# Designing a minibinder for ribosomal protein bS6

The target is small ribosomal subunit protein bS6 from an Omnitrophica bacterium.

Target sequence: MPAYEAMIIFRPGLGEEEQKARVSEVENILKENQAALQSSQVFGKRRLAYEINKYKEGLYYLINFSASGGAAVSRLKAACNINENVLRVLVVKKEAKSG

Starting minibinder: GEEEEEALESVLEVVEELPGETRRKVEEILEDEELEELEKLLEIVKILRDDESASKYFLIFALFTFDFAERNGLDPDEVFDAYGFYVDQ

Folding the sequences together gives this model.
């Protein structure tokens, strides 16, 4: 089953409970689209390399998941694109290389 | 300008968090005067993709590279295709 890694950057200024809610929304999209969550990690608030919508920092969230079809990735990106709390989303398909 | 200086500061902050040997490899790339800025970022992304000890930093640097390419009028998908992975925005 293909593995993916996604970085989602939320706008700063979210309180802890709101951060949990926003993370939960992302995880639910994946689960509802037959993705298996492998890990998730909040890096916390970090400086952006380049300003986005006048924000100089964002809340960085990393998630690893696997999915057998493209639906989970497509739905995640679509939800992030319309979500005003998301500054950036990047999804990368992991290469299955044996070292 | 000020934007490039702030971007460099963001990059250096992440480099300081990298595990020892990986950090040294990345620092050597950053100090290499023969490499263009985009080349440096792509080499770092390549190292981080293949380094399990630093894999959580891979996407942070992939994002830096994507943003750099866009700001310089390059097609990020073409830039990343040379490194053998699909970046989807």
């Amino acid at each position: 089953m293909p593995a993916y890694e996604a970085m989602i950057i939320f706008r700063p200024g979210l309180g802890e409970e709101e951060q949990k809610a926003r993370v939960s929304e992302v995880e639910n999209i994946l689960k509802e689209n037959q993705a298996a969550l492998q890990s998730s990690q909040v890096f916390g608030k970090r400086r952006l390399a380049y300003e986005i919508n006048k924000y100089k920092e964002g809340l960085y969230y990393l998630i690893n998941f696997s999915a057998s079809g493209g639906a989970a990735v497509s739905r995640l990106k679509a939800a992030c694109n319309i979500n005003e709390n998301v500054l950036r989303v990047l999804v990368v398909k992991k290469e299955a290389k044996s070292g | 300008g000020e934007e490039e200086e702030e971007a460099l500061e963001s990059v250096l902050e992440v480099v300081e968090e990298l595990p020892g040997e990986t950090r040294r490899k990345v620092e050597e790339i950053l100090e290499d005067e023969e490499l263009e800025e985009l080349e440096k970022l792509l080499e770092i992304v390549k190292i981080l993709r293949d380094d399990e000890s630093a894999s959580k930093y891979f996407l942070i640097f992939a994002l830096f590279t994507f943003d750099f390419a866009e700001r310089n009028g390059l097609d990020p998908d073409e830039v990343f295709d040379a490194y053998g992975f699909y970046v989807d925005q």

All structures and binding outcomes here are computed predictions, not measurements.

## Helix 4 and the acidic face of helix 1

The first mutant combines R49Q, A62R and L63A, and is expected to be a weaker binder than the starting design. The binder's R49 forms a salt bridge with target E95, while in helix 4, L63 rests against target I9, R88 and L90, and A62 grazes L90. Removing a charge pair, shrinking a leucine and putting arginine beside a greasy patch could each hurt. The mutant has no reliable pose to tell them apart.

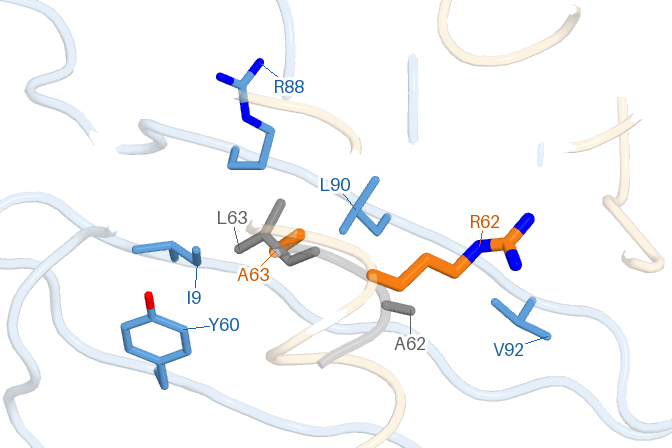
L63A and A62R near target I9, Y60, R88, L90 and V92, with old side chains gray, new ones orange and target residues blue. Dashes in these pictures mark polar contacts in a single prediction; only those that persist from model to model count as bonds in the text.

With E3D and E17K in helix 1, the modelled interaction gets weaker, and the binder's placement is uncertain. E3 only brushes target A49 and Y50, but E17 pairs with target R46. Lysine there would turn attraction into repulsion, making it the likelier culprit.

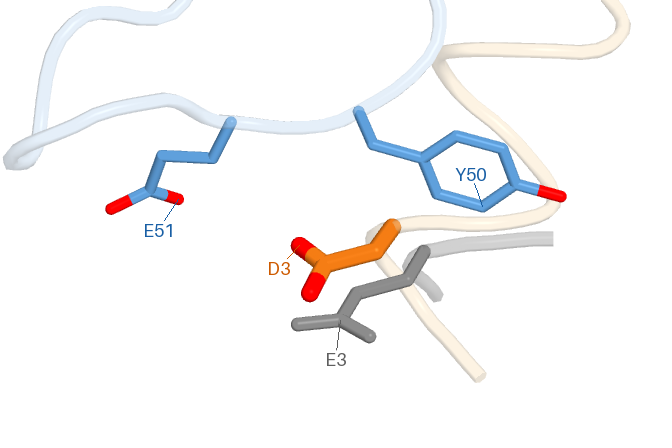
E3D near target Y50 and E51, with the mutant laid onto the earlier pose.

E6R with E13A leaves the modelled interaction about the same. Binder position 6 stays peripheral, skimming target A49 and E51 instead of R47 and A49. Alanine at 13 gives up a salt bridge to target R47, while binder S10 gains contact with A49. That bridge may be dispensable because binder E9 also pairs with R47.

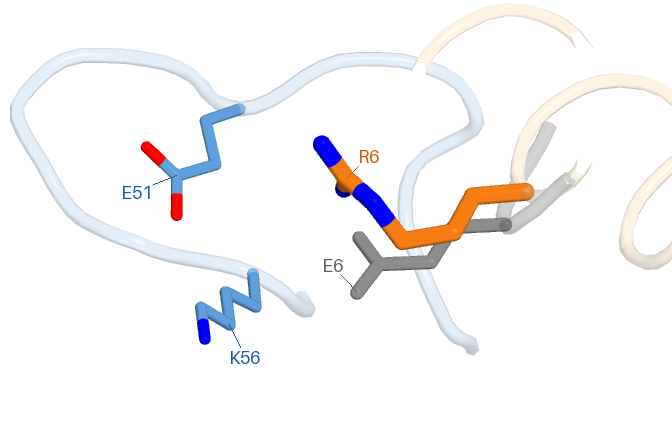
E6R with target E51 and K56.

The mutant carrying A7I, E17W and I60F is expected to be a weaker binder, and no dependable pose emerges. Binder A7 sits against target A49 and Y50, and I60 against target M7, F43 and Y60, so larger side chains could crowd either site. Tryptophan at 17 also cannot keep the bridge to target R46.

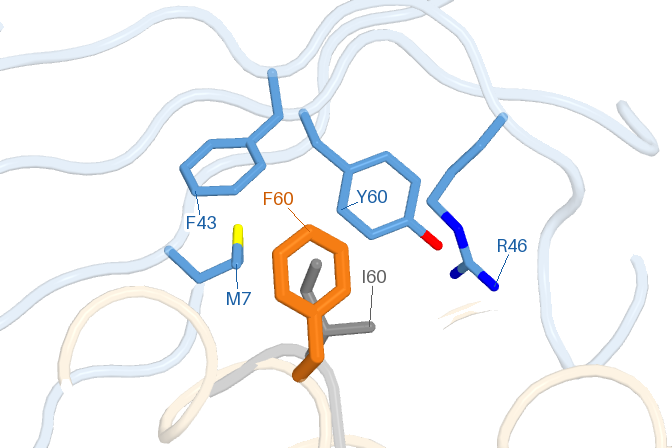
I60F with target M7, F43, R46 and Y60.

## Helix contacts on the target's sheet

S10A with L59M is expected to give a stronger binder, and this becomes the best design so far. Binder M59 keeps leucine's contacts with target E5, A6, M7, L62 and V92 and adds L90, plausibly because its longer, flexible chain reaches further across the sheet. Position 10 trades contact with target R47 and a hydrogen bond to the L48 backbone for contact with A49, while binder E13 settles against R47. Either swap could be responsible.

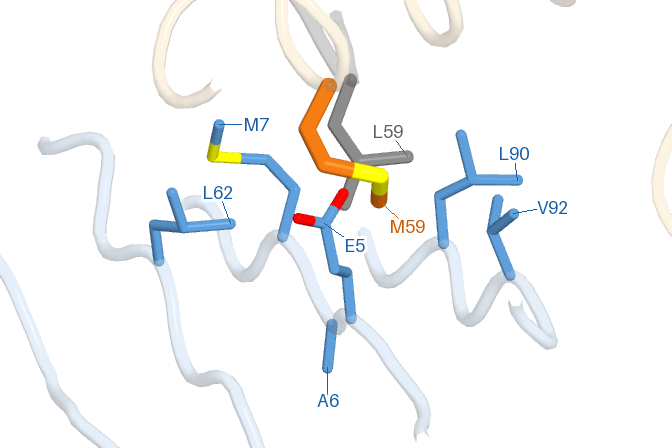
L59M among target E5, A6, M7, L62, L90 and V92.

Add L63K and D67K, and the modelled interaction gets much weaker, with no trustworthy pose. Binder L63 covers target I9, R88 and L90, and D67 lies against target Y50 while pairing with R88. The lysines would remove that pair and put positive charge beside both the arginine and a hydrophobic patch, which probably explains the drop.

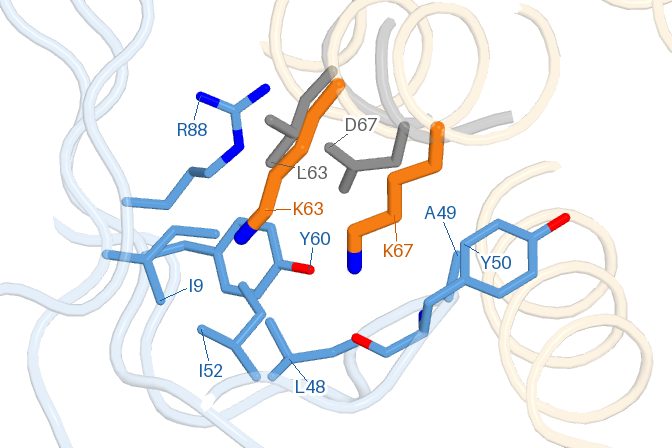
L63K and D67K near target I9, Y50, Y60 and R88, with the mutant laid onto the earlier pose.

## The binder's C-terminal loop

A mutant with A7V and D88V is expected to bind about as well as the best design so far, so neither swap is kept here. Binder V7 touches target A49 and Y50 just as alanine does. Binder D88, which pairs with target K77 in the starting design, by now has no stable contact. Valine in its place nestles against target Y4, V73, V91 and K93, with backbone hydrogen bonds to K77 and V91. The contacts don't explain why this brings no gain.

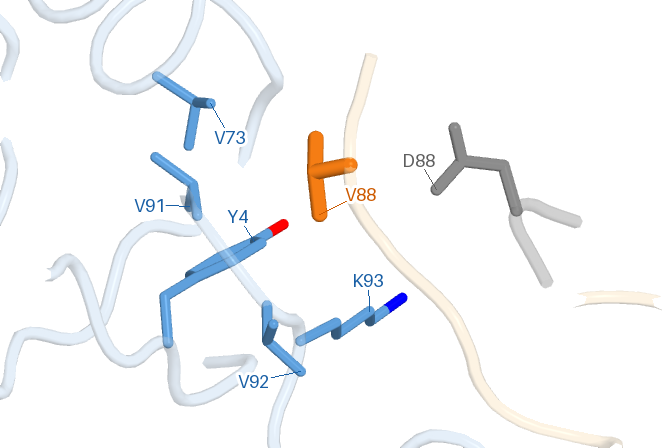
D88V with target Y4, V73, V91, V92 and K93, the old binder laid onto the new pose.

When D88V comes with F85I instead, the modelled interaction gets stronger, and both swaps carry forward. Binder V88 makes the same contacts as in the previous mutant, and I85 reaches target V92, whereas phenylalanine has no lasting partner. The two branched side chains may anchor the loop together, or A7V may have masked a benefit of V88 earlier.

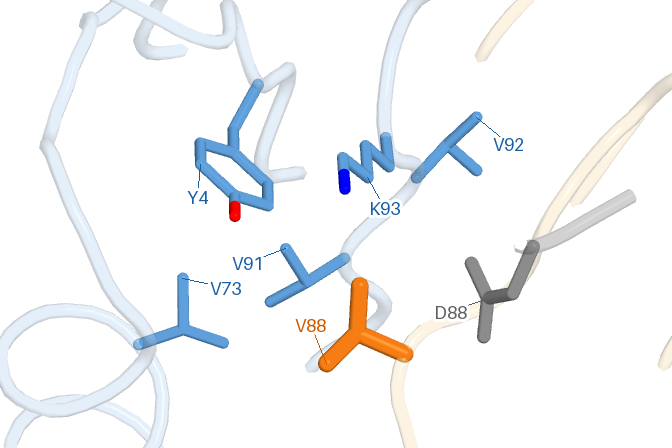
D88V beside target Y4, V73, V91, V92 and K93, again with the old binder laid onto the new pose.

## Helix 4 and its flanking loops

K56S and F66L leave the modelled interaction essentially unchanged and are dropped. Serine at binder position 56 still touches target F43, so that contact doesn't need a long side chain. Leucine at 66 keeps target R88 but loses L90. Elsewhere, binder E70 gains a salt bridge to R88 and A10 leaves target A49, so gains and losses may cancel.

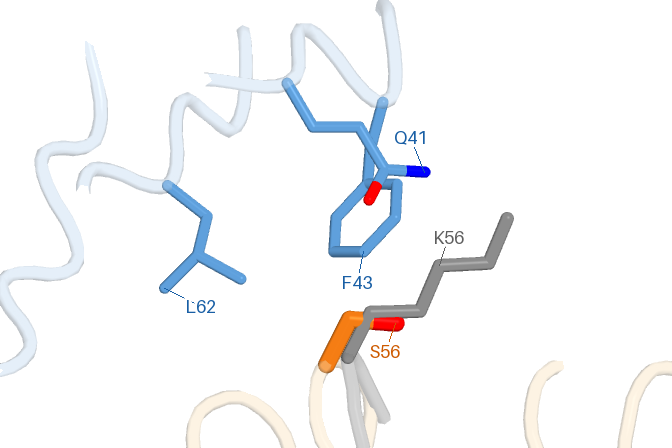
K56S with target Q41, F43 and L62.

Swapping in S55R, F66H and Y86D produces what is expected to be a stronger binder, now the best design so far. Binder R55 turns a faint contact with target E5 into a salt bridge, though it lies near the positive target K94. H66 stays on target L90 and hydrogen-bonds to R88, which phenylalanine cannot do. D86 keeps tyrosine's contact and backbone hydrogen bond with target K93, and its charge may suit that lysine. Nearby contacts shift too, and no one swap can take the credit.

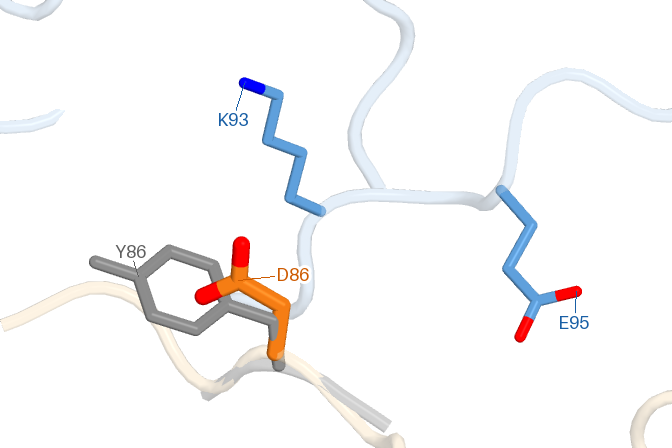
Y86D with target K93 and E95.

The modelled interaction gets weaker with R49M, A62M and L63H. Binder position 49 loses what is by now a faint contact with target E95, and M62 only skims target L90 and V92. H63 keeps leucine's neighbours, target M7, I9 and R88, adds V89 and L90, and hydrogen-bonds to the M7 backbone. Binder F58 loses target E5. Burying a polar ring may cost more than the added contacts return, though the swaps aren't tested separately.

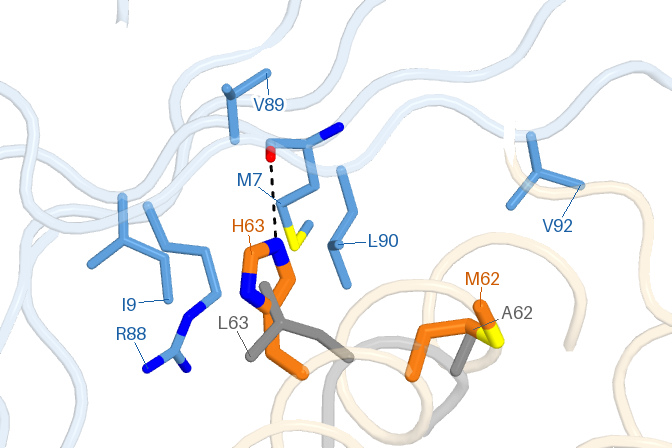
L63H and A62M with target M7, I9, R88, V89, L90 and V92.

R49L, V87T and V88F together are expected to make a much weaker binder. Binder L49 has no steady partner, while T87 goes from grazing target V92 to resting on it. F88 keeps valine's neighbours and leans on target K77, but the backbone hydrogen bond to K77 disappears. Binder I85 and D86 also stop packing on target V92 and K93, and F58 leaves E5. One reading is that the bulky ring pries the loop out of position.

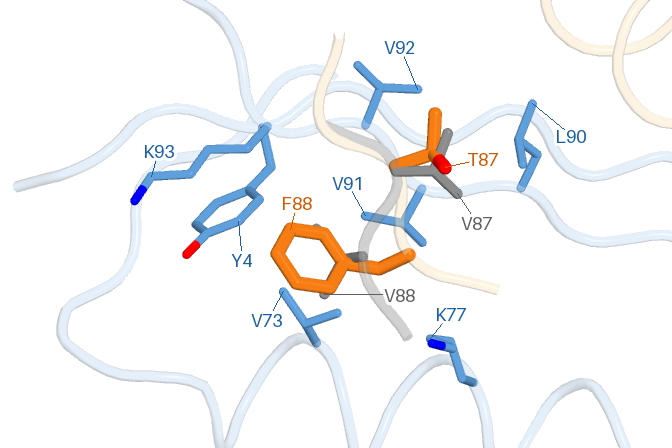
V88F and V87T with target Y4, V73, K77, L90, V91, V92 and K93.

## Helices 1 and 4 around target Y50 and R88

I60W plus L63Q makes little difference to the modelled interaction, and neither is kept. Binder W60 lies on target F43 and Y60 as isoleucine does, so a large ring can fit here. Q63 keeps target M7 and I9 and exchanges R88 for L90. Binder D67 and E70 gain contacts with R88, but A7 and A10 come away from the target's A49–Y50 loop, which may offset them.

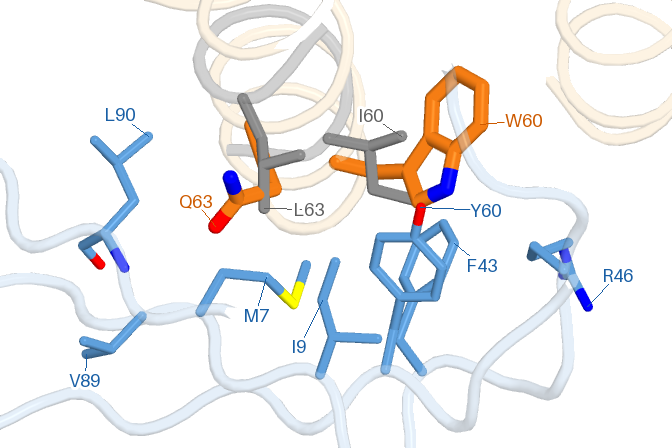
L63Q and I60W with target M7, I9, F43, R46, Y60, V89 and L90.

For E6L, H66R and F68N, the modelled interaction gets weaker. Binder E6 has a salt bridge to target K56 at this stage, which leucine loses. R66 stays on target L90 and hydrogen-bonds to the V89 backbone, but replaces histidine's bond to R88 with a close approach of like charges. N68 brushes target A49 instead of Y50, and binder E3 and A7 lose hold of Y50. The repulsion and the loosened helix 1 are both plausible causes.

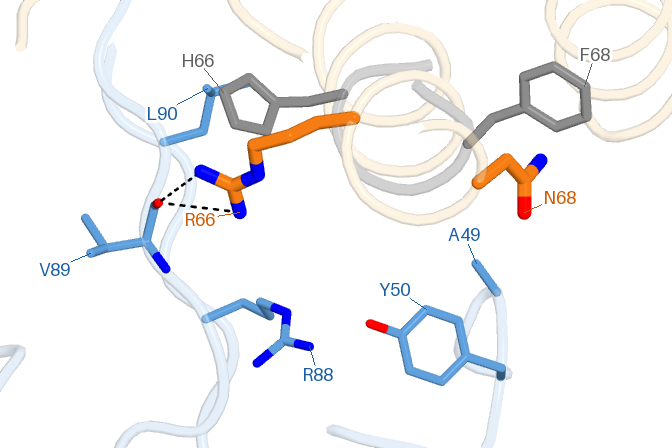
H66R and F68N with target A49, Y50, R88, V89 and L90.

The conservative pair F68Y and D86E is expected to bind much like the best design so far, and is set aside. Binder Y68 barely reaches target Y50, like phenylalanine. E86 keeps the contact and backbone hydrogen bond with target K93. Tyrosine, aspartate and glutamate all make that bond, as expected for a main-chain interaction.

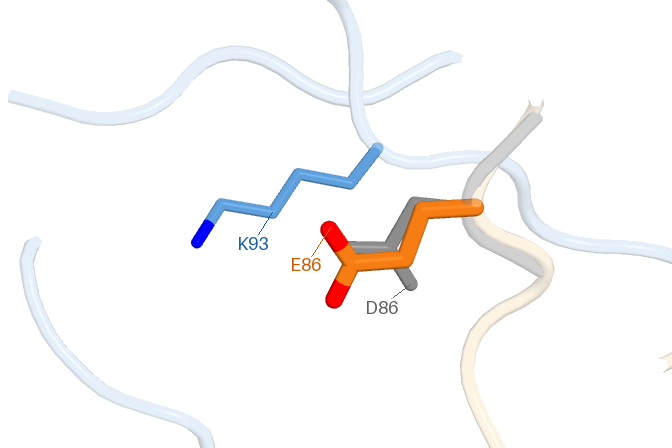
D86E with target K93.

With E3D and E6A, the modelled interaction holds roughly steady, so these aren't kept either. The shorter binder D3 only grazes target Y50, position 6 loses its bridge to target K56, and binder E13 loses its bridge to R47. These edge contacts seem to count for little. Tolerance of E3D here also points to E17K as the earlier problem.

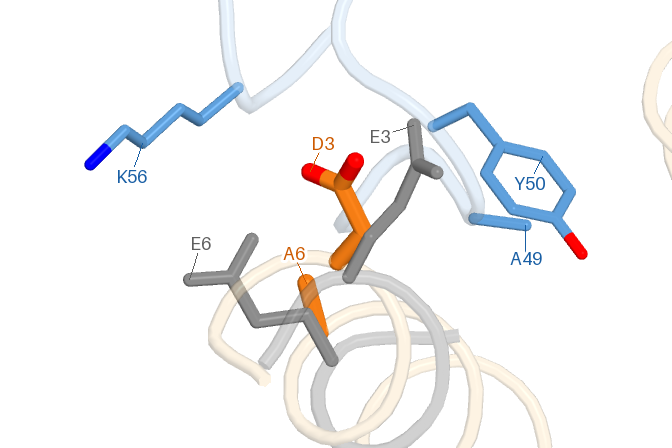
E3D and E6A with target A49, Y50 and K56.

Combining K56G, F58N and L63V gives a mutant expected to be a stronger binder, and all three swaps are kept. Binder G56 largely withdraws from target Q41 and F43. N58 replaces phenylalanine's packing on target E5 and V92 with a hydrogen bond to E5, while binder R55 loses its bridge to that glutamate. V63 keeps target M7 and I9 and trades R88 for L90. Binder H66 gives up L90 and its hydrogen bond to lie against R88, F68 meets target Y50, and V87 meets L90. Smaller side chains may let helix 4 seat better, though their separate effects are unknown.

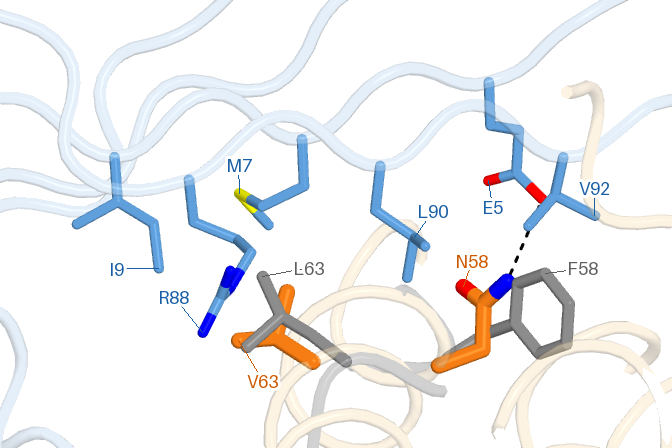
L63V and F58N with target E5, M7, I9, R88, L90 and V92.

## What bS6 wants from a binder

That last mutant is the best overall, carrying S10A, S55R, K56G, F58N, L59M, L63V, F66H, F85I, Y86D and D88V. It has a confidently modelled interface and is expected to be a much stronger binder than the starting design.

Final sequence: GEEEEEALEAVLEVVEELPGETRRKVEEILEDEELEELEKLLEIVKILRDDESARGYNMIFAVFTHDFAERNGLDPDEVFDAYGIDVVQ

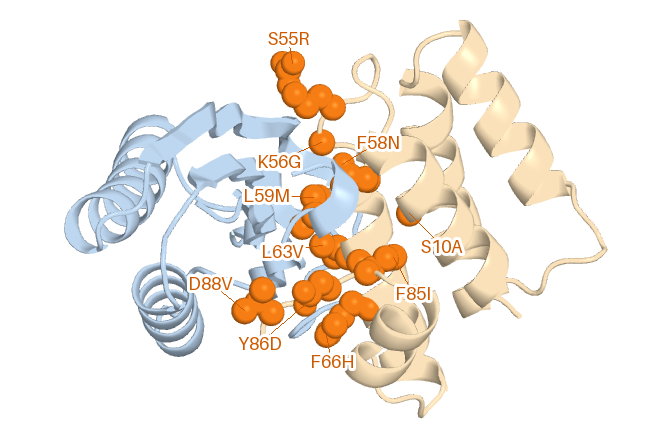
The final complex, with the target pale blue, the binder pale orange and side chains that differ from the start as orange spheres.

The predictions favor a hydrophobic centre, with binder M59, I60 and V63 covering target M7, I9, F43, Y60, L62, L90 and V92. Position 60 can take tryptophan. At 63, leucine and valine suit and glutamine is tolerated, while alanine, lysine and histidine appear only in multi-swap mutants predicted to be weaker.

They also favor a C-terminal loop whose backbone pairs with target V91 and K93, with compact hydrophobic side chains at binder 85, 87 and 88. The mutant with phenylalanine at 88 and threonine at 87 fares poorly.

Around the rim, the favored design sets acids against the target's arginines: binder E9 and E13 with R47, E17 with R46, and D67 and E70 with R88. Binder N58 and R49 meet target E5 and E95, while A7, F64, F68 and R71 lie against the target's A49–Y50 loop. Binder positions 3, 6 and 13 look forgiving. The predictions argue against giving up E17 or R49, enlarging A62, or placing positive charge at 63, 66 or 67 beside target R88, though each was tried only alongside other swaps.